Designing a minibinder for an SCP-2 family protein

An arginine stands out on the target's binding site, a positive charge at the edge of a surface rich in leucine, isoleucine and proline. The target is an SCP-2 sterol transfer family protein from Marinimicrobium, and its partner is a two-helix minibinder of 63 residues. Every structure and every verdict on binding here comes from computation, and none from experiment.

Target sequence: MTTMQSHSASFRPSLPRLTQCAKVAQPLIPETIRRHTLGVGLNHTFSKALRRGELDFLHGRQARITVPDINLDFAVTLLGQRLQVSLKPVASDVTFRADTRSLLQIMAGQVDPDTLFFRRKLAIEGDTELGLELKNFLDSQDPEGLIPPPAYRLITSLLL

Starting binder: SLKEDYIRAAFVLVVFYITLKYAVKEMKKKGASKEDIKYYEDAAKIARELMDELEEEYKELKQ

A model of the two together, with the target as the first chain:
């Protein structure tokens, strides 16, 4: 029996309201599983960009992402042709800070990262040149091509 | 606030759904066992259903 199947089945039948389910699900997911799935998700989402060399500026560099409203803190680097994720961030070259609302807006293409940066909803600290390269990379991505339709629909429903 | 709870839950669910869906694609590409693929497919289906329920609850909140 897999840990994933067991946890999912247990929570789905017994949960009275979805907001309570979401609060319970995040802390119960083991760190190793969170790191691995986040890594798979990032590498798949940006697989085309990785093959095109569009993320080569990140090679050997650490970009830290902090999402304080859900206490999420991880780092990403490019090694070879793969993005590597660490949930125990060490010293990073650049740090991005944004809340979940801002990240959902970016993912749905409702606000570009430049606008959020200008309004101080997206903070960039450290190596400013690296941060701007990464921001410009994100600006170049088509969110409808990156986000599965059910996720896109939920995001747009919540943010309208 | 309660609305912010929905936004945080939505972010977690969206990331969870995306990562599971892409993990299934990767497993199929690599020829993983049918049993492993089904477990992840079922988890992705549950995540999608939870996202639908969250959307419905949020709509009730806004009314």
């Amino acid at each position: 029996m897999t840990t994933m199947q067991s946890h999912s089945a247990s929570f789905r039948p017994s949960l009275p309201r979805l907001t309570q389910c979401a609060k319970v699900a995040q802390p119960l997911i083991p760190e190793t599983i969170r790191r691995h799935t986040l890594g798979v998700g990032l590498n798949h989402t940006f697989s085309k960009a990785l093959r095109r060399g569009e993320l080569d500026f990140l090679h050997g560099r650490q970009a830290r992402i902090t999402v304080p409203d859900i206490n999420l803190d991880f780092a990403v680097t490019l090694l070879g042709q793969r993005l590597q994720v660490s949930l125990k961030p060490v010293a990073s070259d650049v740090t991005f800070r944004a809340d979940t609302r801002s990240l959902l807006q970016i993912m749905a293409g409702q606000v570009d990262p430049d606008t959020l940066f200008f309004r101080r909803k997206l903070a960039i600290e450290g190596d400013t040149e690296l941060g701007l390269e990464l921001k410009n990379f994100l600006d170049s991505q088509d969110p409808e091509g990156l986000i599965p339709p059910p996720a896109y629909r939920l995001i747009t429903s919540l943010l309208l | 606030s309660l609305k912010e709870d929905y936004i945080r839950a939505a972010f977690v669910l969206v990331v969870f759904y995306i990562t599971l869906k892409y993990a299934v694609k990767e497993m199929k590409k690599k020829g993983a066992s049918k049993e492993d693929i089904k477990y992840y497919e079922d988890a992705a289906k549950i995540a999608r259903e939870l996202m639908d329920e969250l959307e419905e609850e949020y709509k009730e909140l806004k009314q």

That arginine is target R101, and in the starting model it forms a salt bridge with binder E4. Further along the binder's first helix, F11 sits among target I70, T100, L103 and L104, while V14, Y17 and I18 cover the target stretch from P148 to I155. From the second helix, M51, E55 and Y58 meet the target between P150 and L158.

Each mutant carries one or two swaps in the binder and is compared with the incumbent, the best design up to that point. The starting binder is the first incumbent.

Mutant 1. I7->E with F16->V leaves predicted binding about the same. In the first helix, binder I7 lies against target T100, R101 and L158; glutamate instead forms a salt bridge with R101 and touches L104. The smaller V16 gives up target I29. The binder shifts and its E4 loses the bridge to R101, so one ion pair may simply be replacing another. Neither swap is kept.

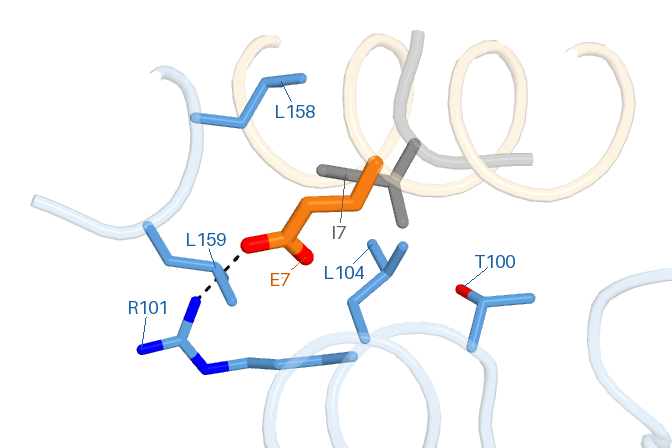
I7->E, with the old side chain in gray, the new one in orange, and target residues including T100, R101 and L104 in blue. Throughout, dashed lines are the polar contacts of just the one model drawn; only those that persist from model to model count as bonds in the text.

Mutant 2. R48->K is computed to be roughly neutral. Both side chains reach from the second helix to target P150, and the lysine's positive charge lies near target R153. Elsewhere, binder A10 and V12 gain contacts while Y22 and K25 lose some, which may even out. The incumbent stays.

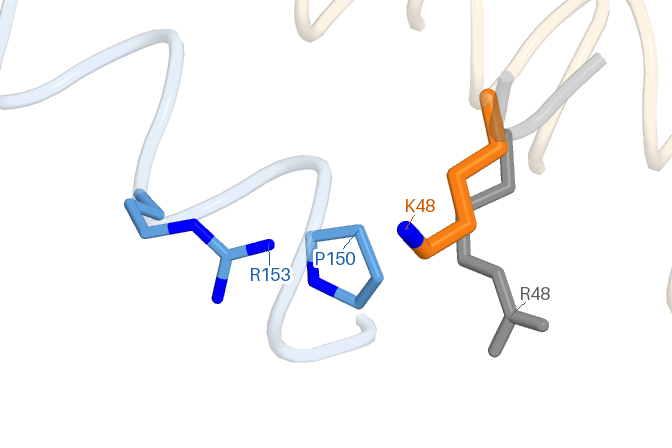
R48->K beside target P150 and R153.

Mutant 3. A9->L makes no appreciable difference to predicted binding. This first-helix alanine has no lasting contact with the target, and leucine only grazes target L18, probably burying little of its extra surface. A salt bridge appears between binder R8 and target D69, but the swap is not adopted.

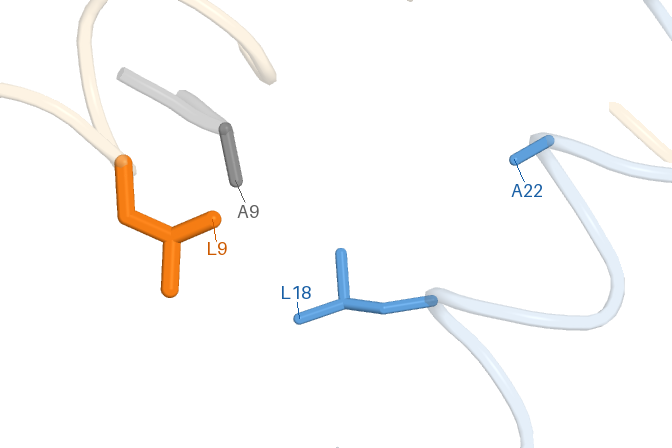
A9->L with target L18 and A22.

Mutant 4. E4->K is predicted to weaken binding greatly. The glutamate, near the start of the first helix, pairs with target R101, and with lysine there the binder has no reliable placement. The likely cause is that reversing the charge turns attraction into repulsion. Losing this bridge is tolerated in mutant 1, where no positive charge takes its place. E4 stays.

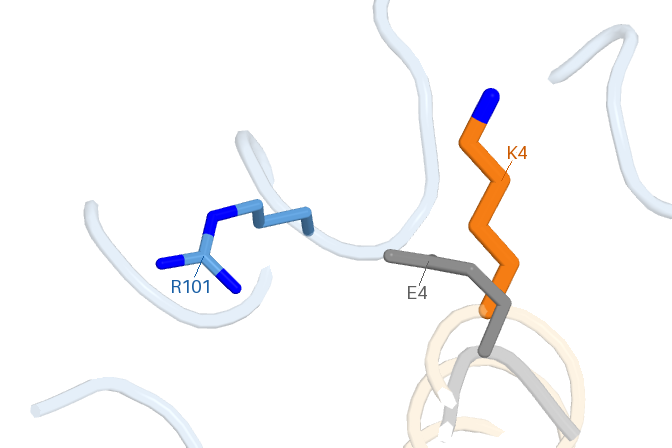
E4->K next to target R101.

Mutant 5. With F11->V, predicted binding is far weaker. The phenylalanine ring nestles among target I70, T100, L103 and L104, whereas the valine mutant yields no trustworthy complex. Valine is also hydrophobic, but it is presumably too short to fill this space, and its branched side chain suits a helix less well. F11 is retained.

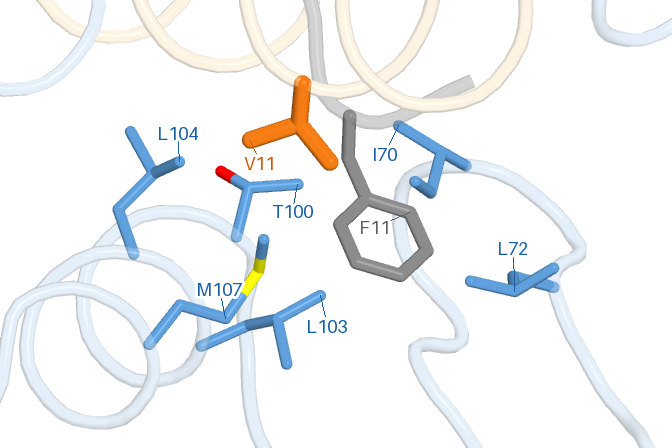
F11->V among target I70, L72, T100, L103, L104 and M107.

Mutant 6. D5->S together with K25->N is computed to be strongly unfavorable. Binder D5, early in the first helix, has no regular target partner, while K25, at the far end, leans on target H44. The mutant's position on the target is uncertain. Serine and asparagine may destabilize the helix, but the contacts do not explain so large a loss, and neither swap can be blamed alone. Both are dropped.

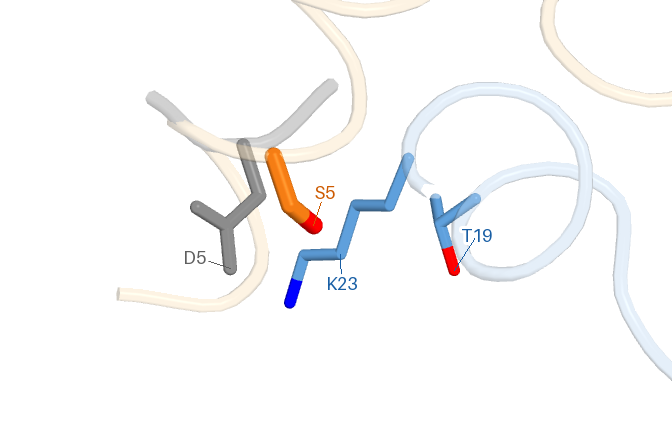
D5->S near target T19 and K23, with the mutant overlaid on the earlier design's pose.

Mutant 7. L20->W leaves predicted binding essentially level. The first-helix leucine makes no consistent target contact, and even the bulky tryptophan only brushes target T37. Binder I7 trades target L158 for L159, binder A10 gains target L154, and the E4 bridge and one V14 contact lapse. The extra bulk seems to buy nothing, and the incumbent stands.

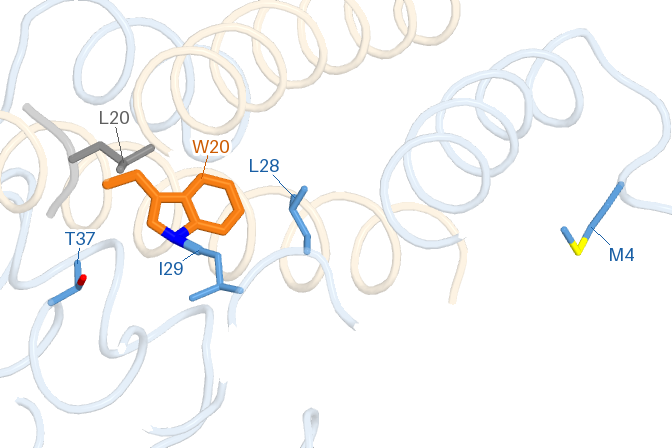
L20->W with target M4, L28, I29 and T37.

Mutant 8. D5->E has little effect on predicted binding. The charge is conserved, and neither side chain settles against the target. The binder shifts, bringing its Y39 and Y40 onto target P27 and L28 while its Y22 leaves target T45 and its K25 leaves target H44. The exchange appears even, and D5 remains.

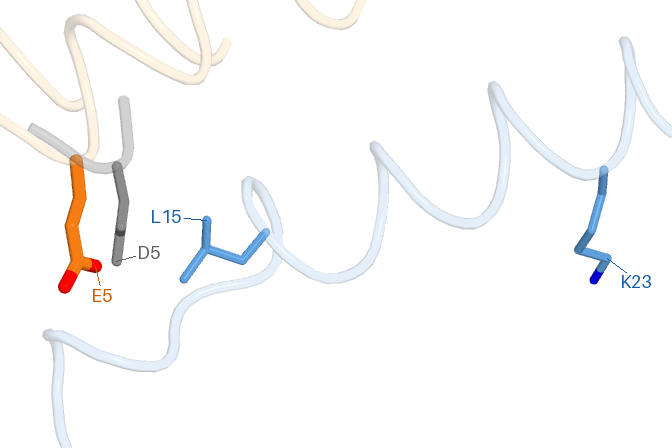
D5->E with target L15 and K23.

Mutant 9. E26->D with R48->K is predicted to strengthen binding. Binder E26, late in the first helix, has no stable contact, but the shorter aspartate rests against target V40. Binder K48 keeps the contact with target P150 and again lies near the like charge of R153. Since R48->K alone is neutral in mutant 2, the gain probably depends on D26, by itself or in concert with the lysine. Both swaps enter the new incumbent.

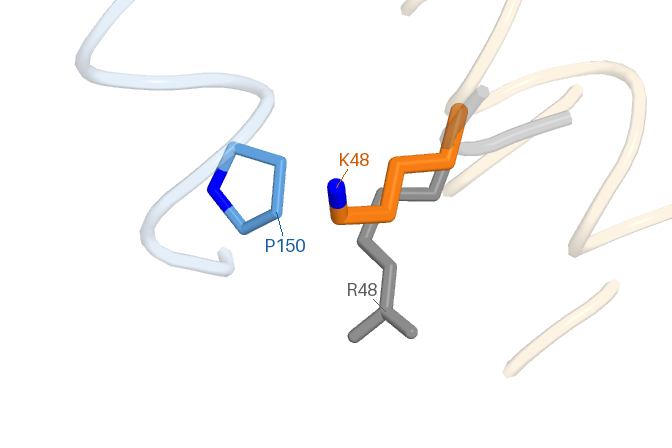
R48->K beside target P150.

Mutant 10. Y17->L with I18->F is computed to be unfavorable. In the incumbent's first helix, Y17 covers target P148 and P150, and I18 meets target I147 and P148. Leucine loses the tyrosine's contacts, while phenylalanine spreads across target P148, P149 and P150, and the binder moves. Aromatic rings stack well on proline, so the missing tyrosine may matter, but so may the added bulk next door. The pair is discarded.

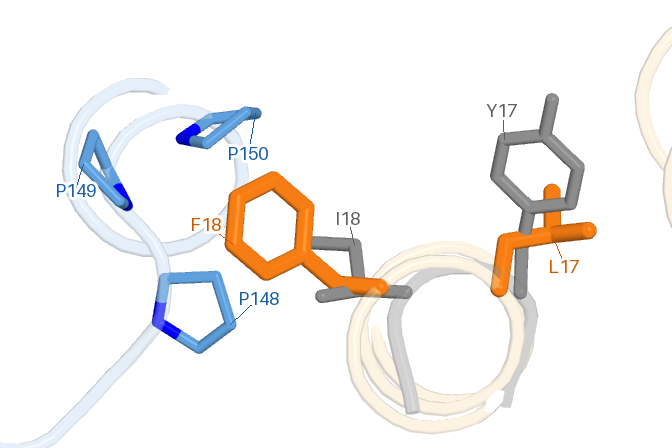
Y17->L and I18->F by target P148, P149 and P150, with the old binder overlaid on the new pose.

Mutant 11. I18->E makes predicted binding much weaker. Isoleucine lies on the nonpolar target residues I147 and P148, and with glutamate no dependable binding geometry emerges. A carboxylate there would probably have to shed water without finding a compensating partner. I18 stays.

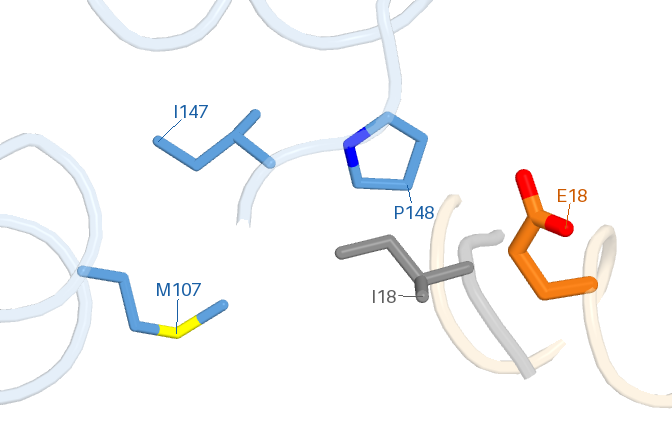
I18->E with target M107, I147 and P148.

Mutant 12. I7->R with M51->E is predicted to weaken binding sharply. Binder I7 touches target T100 and R101, and M51, in the second helix, covers target P150, A151 and L154. The mutant cannot be placed with confidence. Either swap could be responsible: arginine would bring a like charge to R101, and glutamate would put a charge on a nonpolar patch. Neither is carried forward.

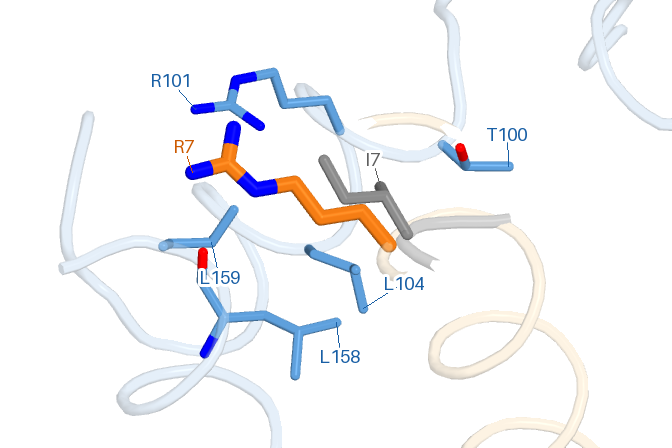
I7->R near target T100, R101 and L158, with the mutant overlaid on the earlier design's pose.

Mutant 13. After Y6->F and E57->D, predicted binding is about unchanged. Either ring at binder position 6 only skims target L158. In the second helix, E57 has no persistent contact, whereas aspartate touches target P13 and forms a salt bridge with R17. A new ion pair need not help, perhaps because water competes for both charges. The incumbent holds.

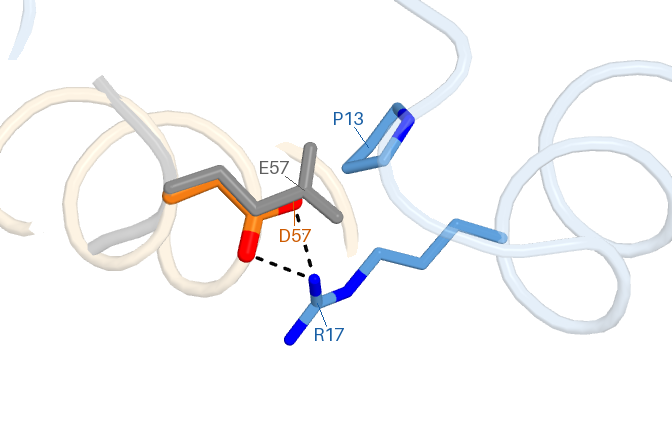
E57->D beside target P13 and R17.

Mutant 14. V12->L is predicted to weaken binding. Both side chains reach from the first helix to target I70, and binder L54 even gains a contact with target L154, so the contacts offer no clear explanation. The longer leucine may fit less comfortably against I70. Valine is kept.

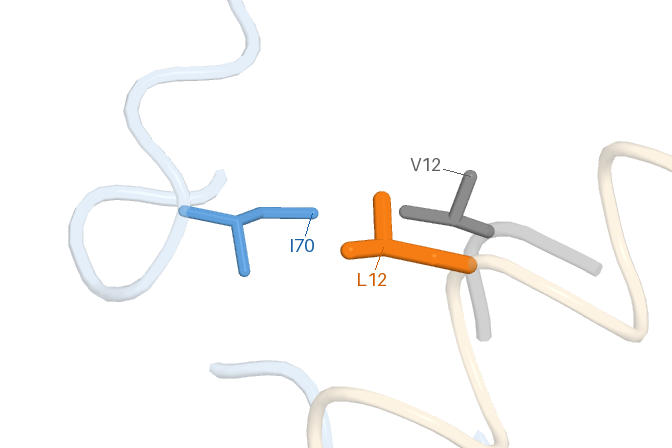
V12->L against target I70.

Mutant 15. V14->M with K25->Y is computed to be highly unfavorable. Binder V14 fits against target A151 and I155; methionine keeps both and extends to P148. Tyrosine loses the lysine's contact with target H44. The binder shifts, and its T19, D26 and E55 each give up a contact. Crowding at position 14 is plausible, as is a need for K25, which is also replaced in mutant 6, but neither is tested alone. Both swaps are rejected.

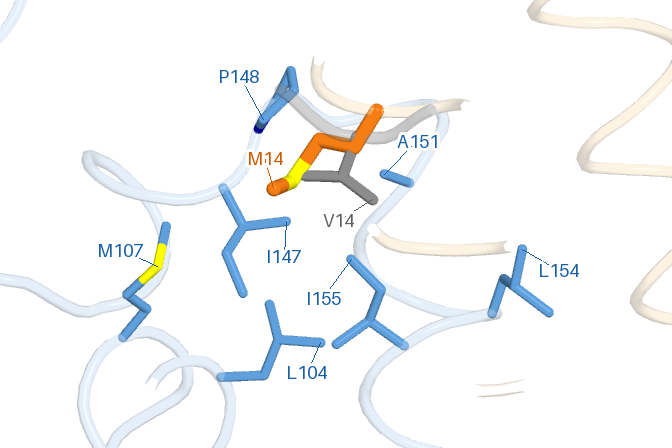
V14->M among target residues including P148, A151, L154 and I155.

Mutant 16. With T19->G, predicted binding is stronger. The first-helix threonine presses on target T37 and L38, while glycine scarcely reaches T37 and G41. The binder resettles: its L20 meets target T37 and its Y40 packs against and hydrogen-bonds to target H36, although its D26 leaves target V40. Glycine usually costs helix stability, but here removing a side chain may let nearby residues approach the target. This mutant becomes the incumbent.

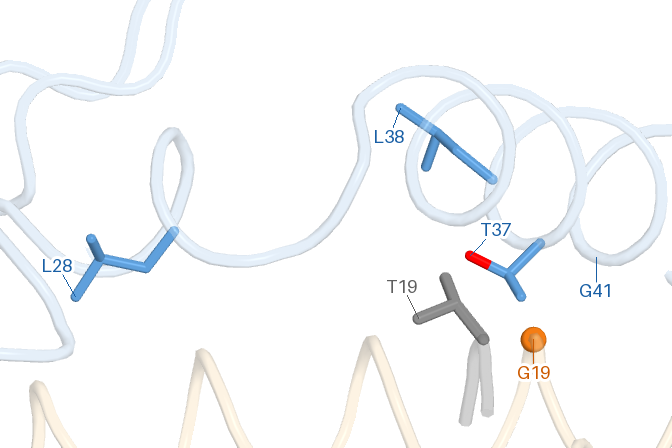
T19->G with target L28, T37, L38 and G41.

Mutant 17. E57->Q is computed to be about neutral. The glutamate lightly touches target L15, and glutamine instead hydrogen-bonds to the backbone of target P13. Binder E60 gains a salt bridge with target R12, while binder Y22 loses its hydrogen bond to the backbone of target L146. As in mutant 13, a new polar contact here brings no evident benefit, and E57 stays.

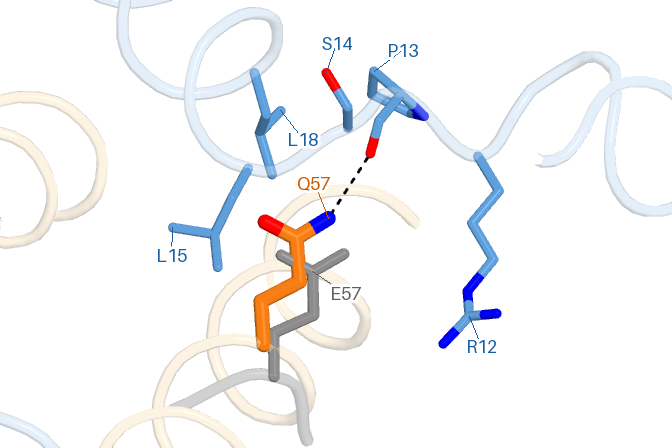
E57->Q near target R12, P13 and L15.

Mutant 18. F16->Q is computed to be favorable. In the first helix, phenylalanine lies on target I29, whereas glutamine lies on L28, and binder L50 gains a contact with target R12. These small changes do not fully explain the gain. Valine is also tolerated here, alongside another swap in mutant 1, which suggests that the ring is dispensable and that a slimmer, flexible side chain may fit more easily. The swap is kept.

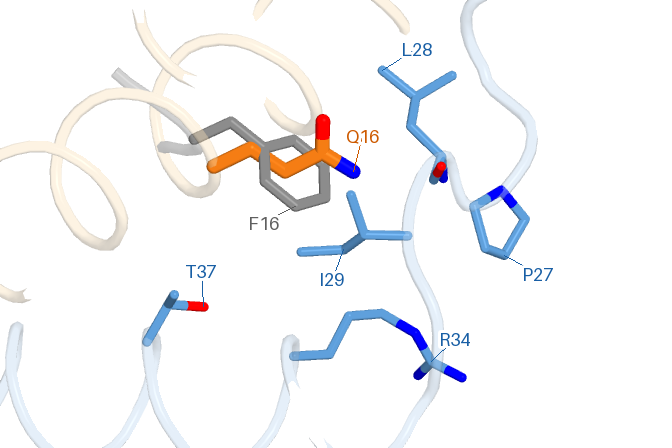
F16->Q with target P27, L28, I29, R34 and T37.

Mutant 18 is the best design overall. It carries F16->Q, T19->G, E26->D and R48->K, and its predicted binding is far stronger than that of the starting binder, with a confidently modelled interface.

Final binder: SLKEDYIRAAFVLVVQYIGLKYAVKDMKKKGASKEDIKYYEDAAKIAKELMDELEEEYKELKQ

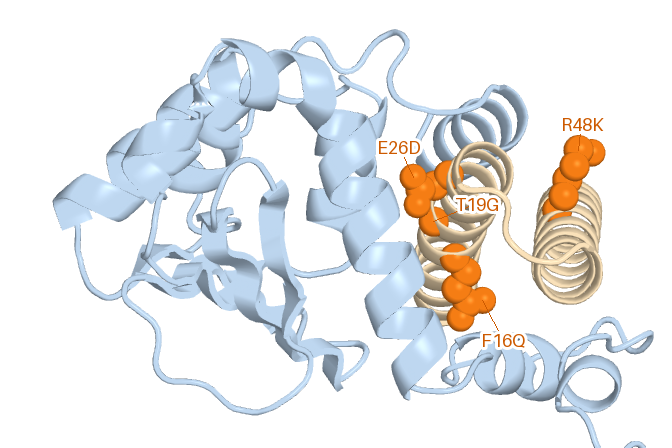
The final complex, with the target in pale blue, the binder in pale orange, and side chains that differ from the start as orange spheres.

What does this target want from a binder? The predictions favor a first helix with a closely fitted nonpolar face. Binder position 11 calls for a large hydrophobic side chain such as phenylalanine against target I70, L103 and L104. Position 18 calls for a nonpolar one at target P148, and position 12 prefers valine to leucine. Binder V14, Y17, K25 and M51 are also worth preserving, though the evidence for them comes only from paired swaps.

Around that core, the predictions favor an acidic residue near target R101, supplied by binder E4, along with glycine at position 19 and glutamine at 16 facing the target region from L28 to G41. Aspartate at 26 is favorable in the company of K48. In the final model the second helix adds Y40 on target H36, and acidic residues paired with target R12 and R153, although none of these is tested by a swap.

The clearest things to avoid, as computed, are a positive charge at binder position 4, a small side chain at 11 and a negative charge at 18. Extra bulk at positions 9 and 20 and new polar contacts at 57 leave predicted binding about where it is, so a closer fit appears to matter more here than simply adding contacts.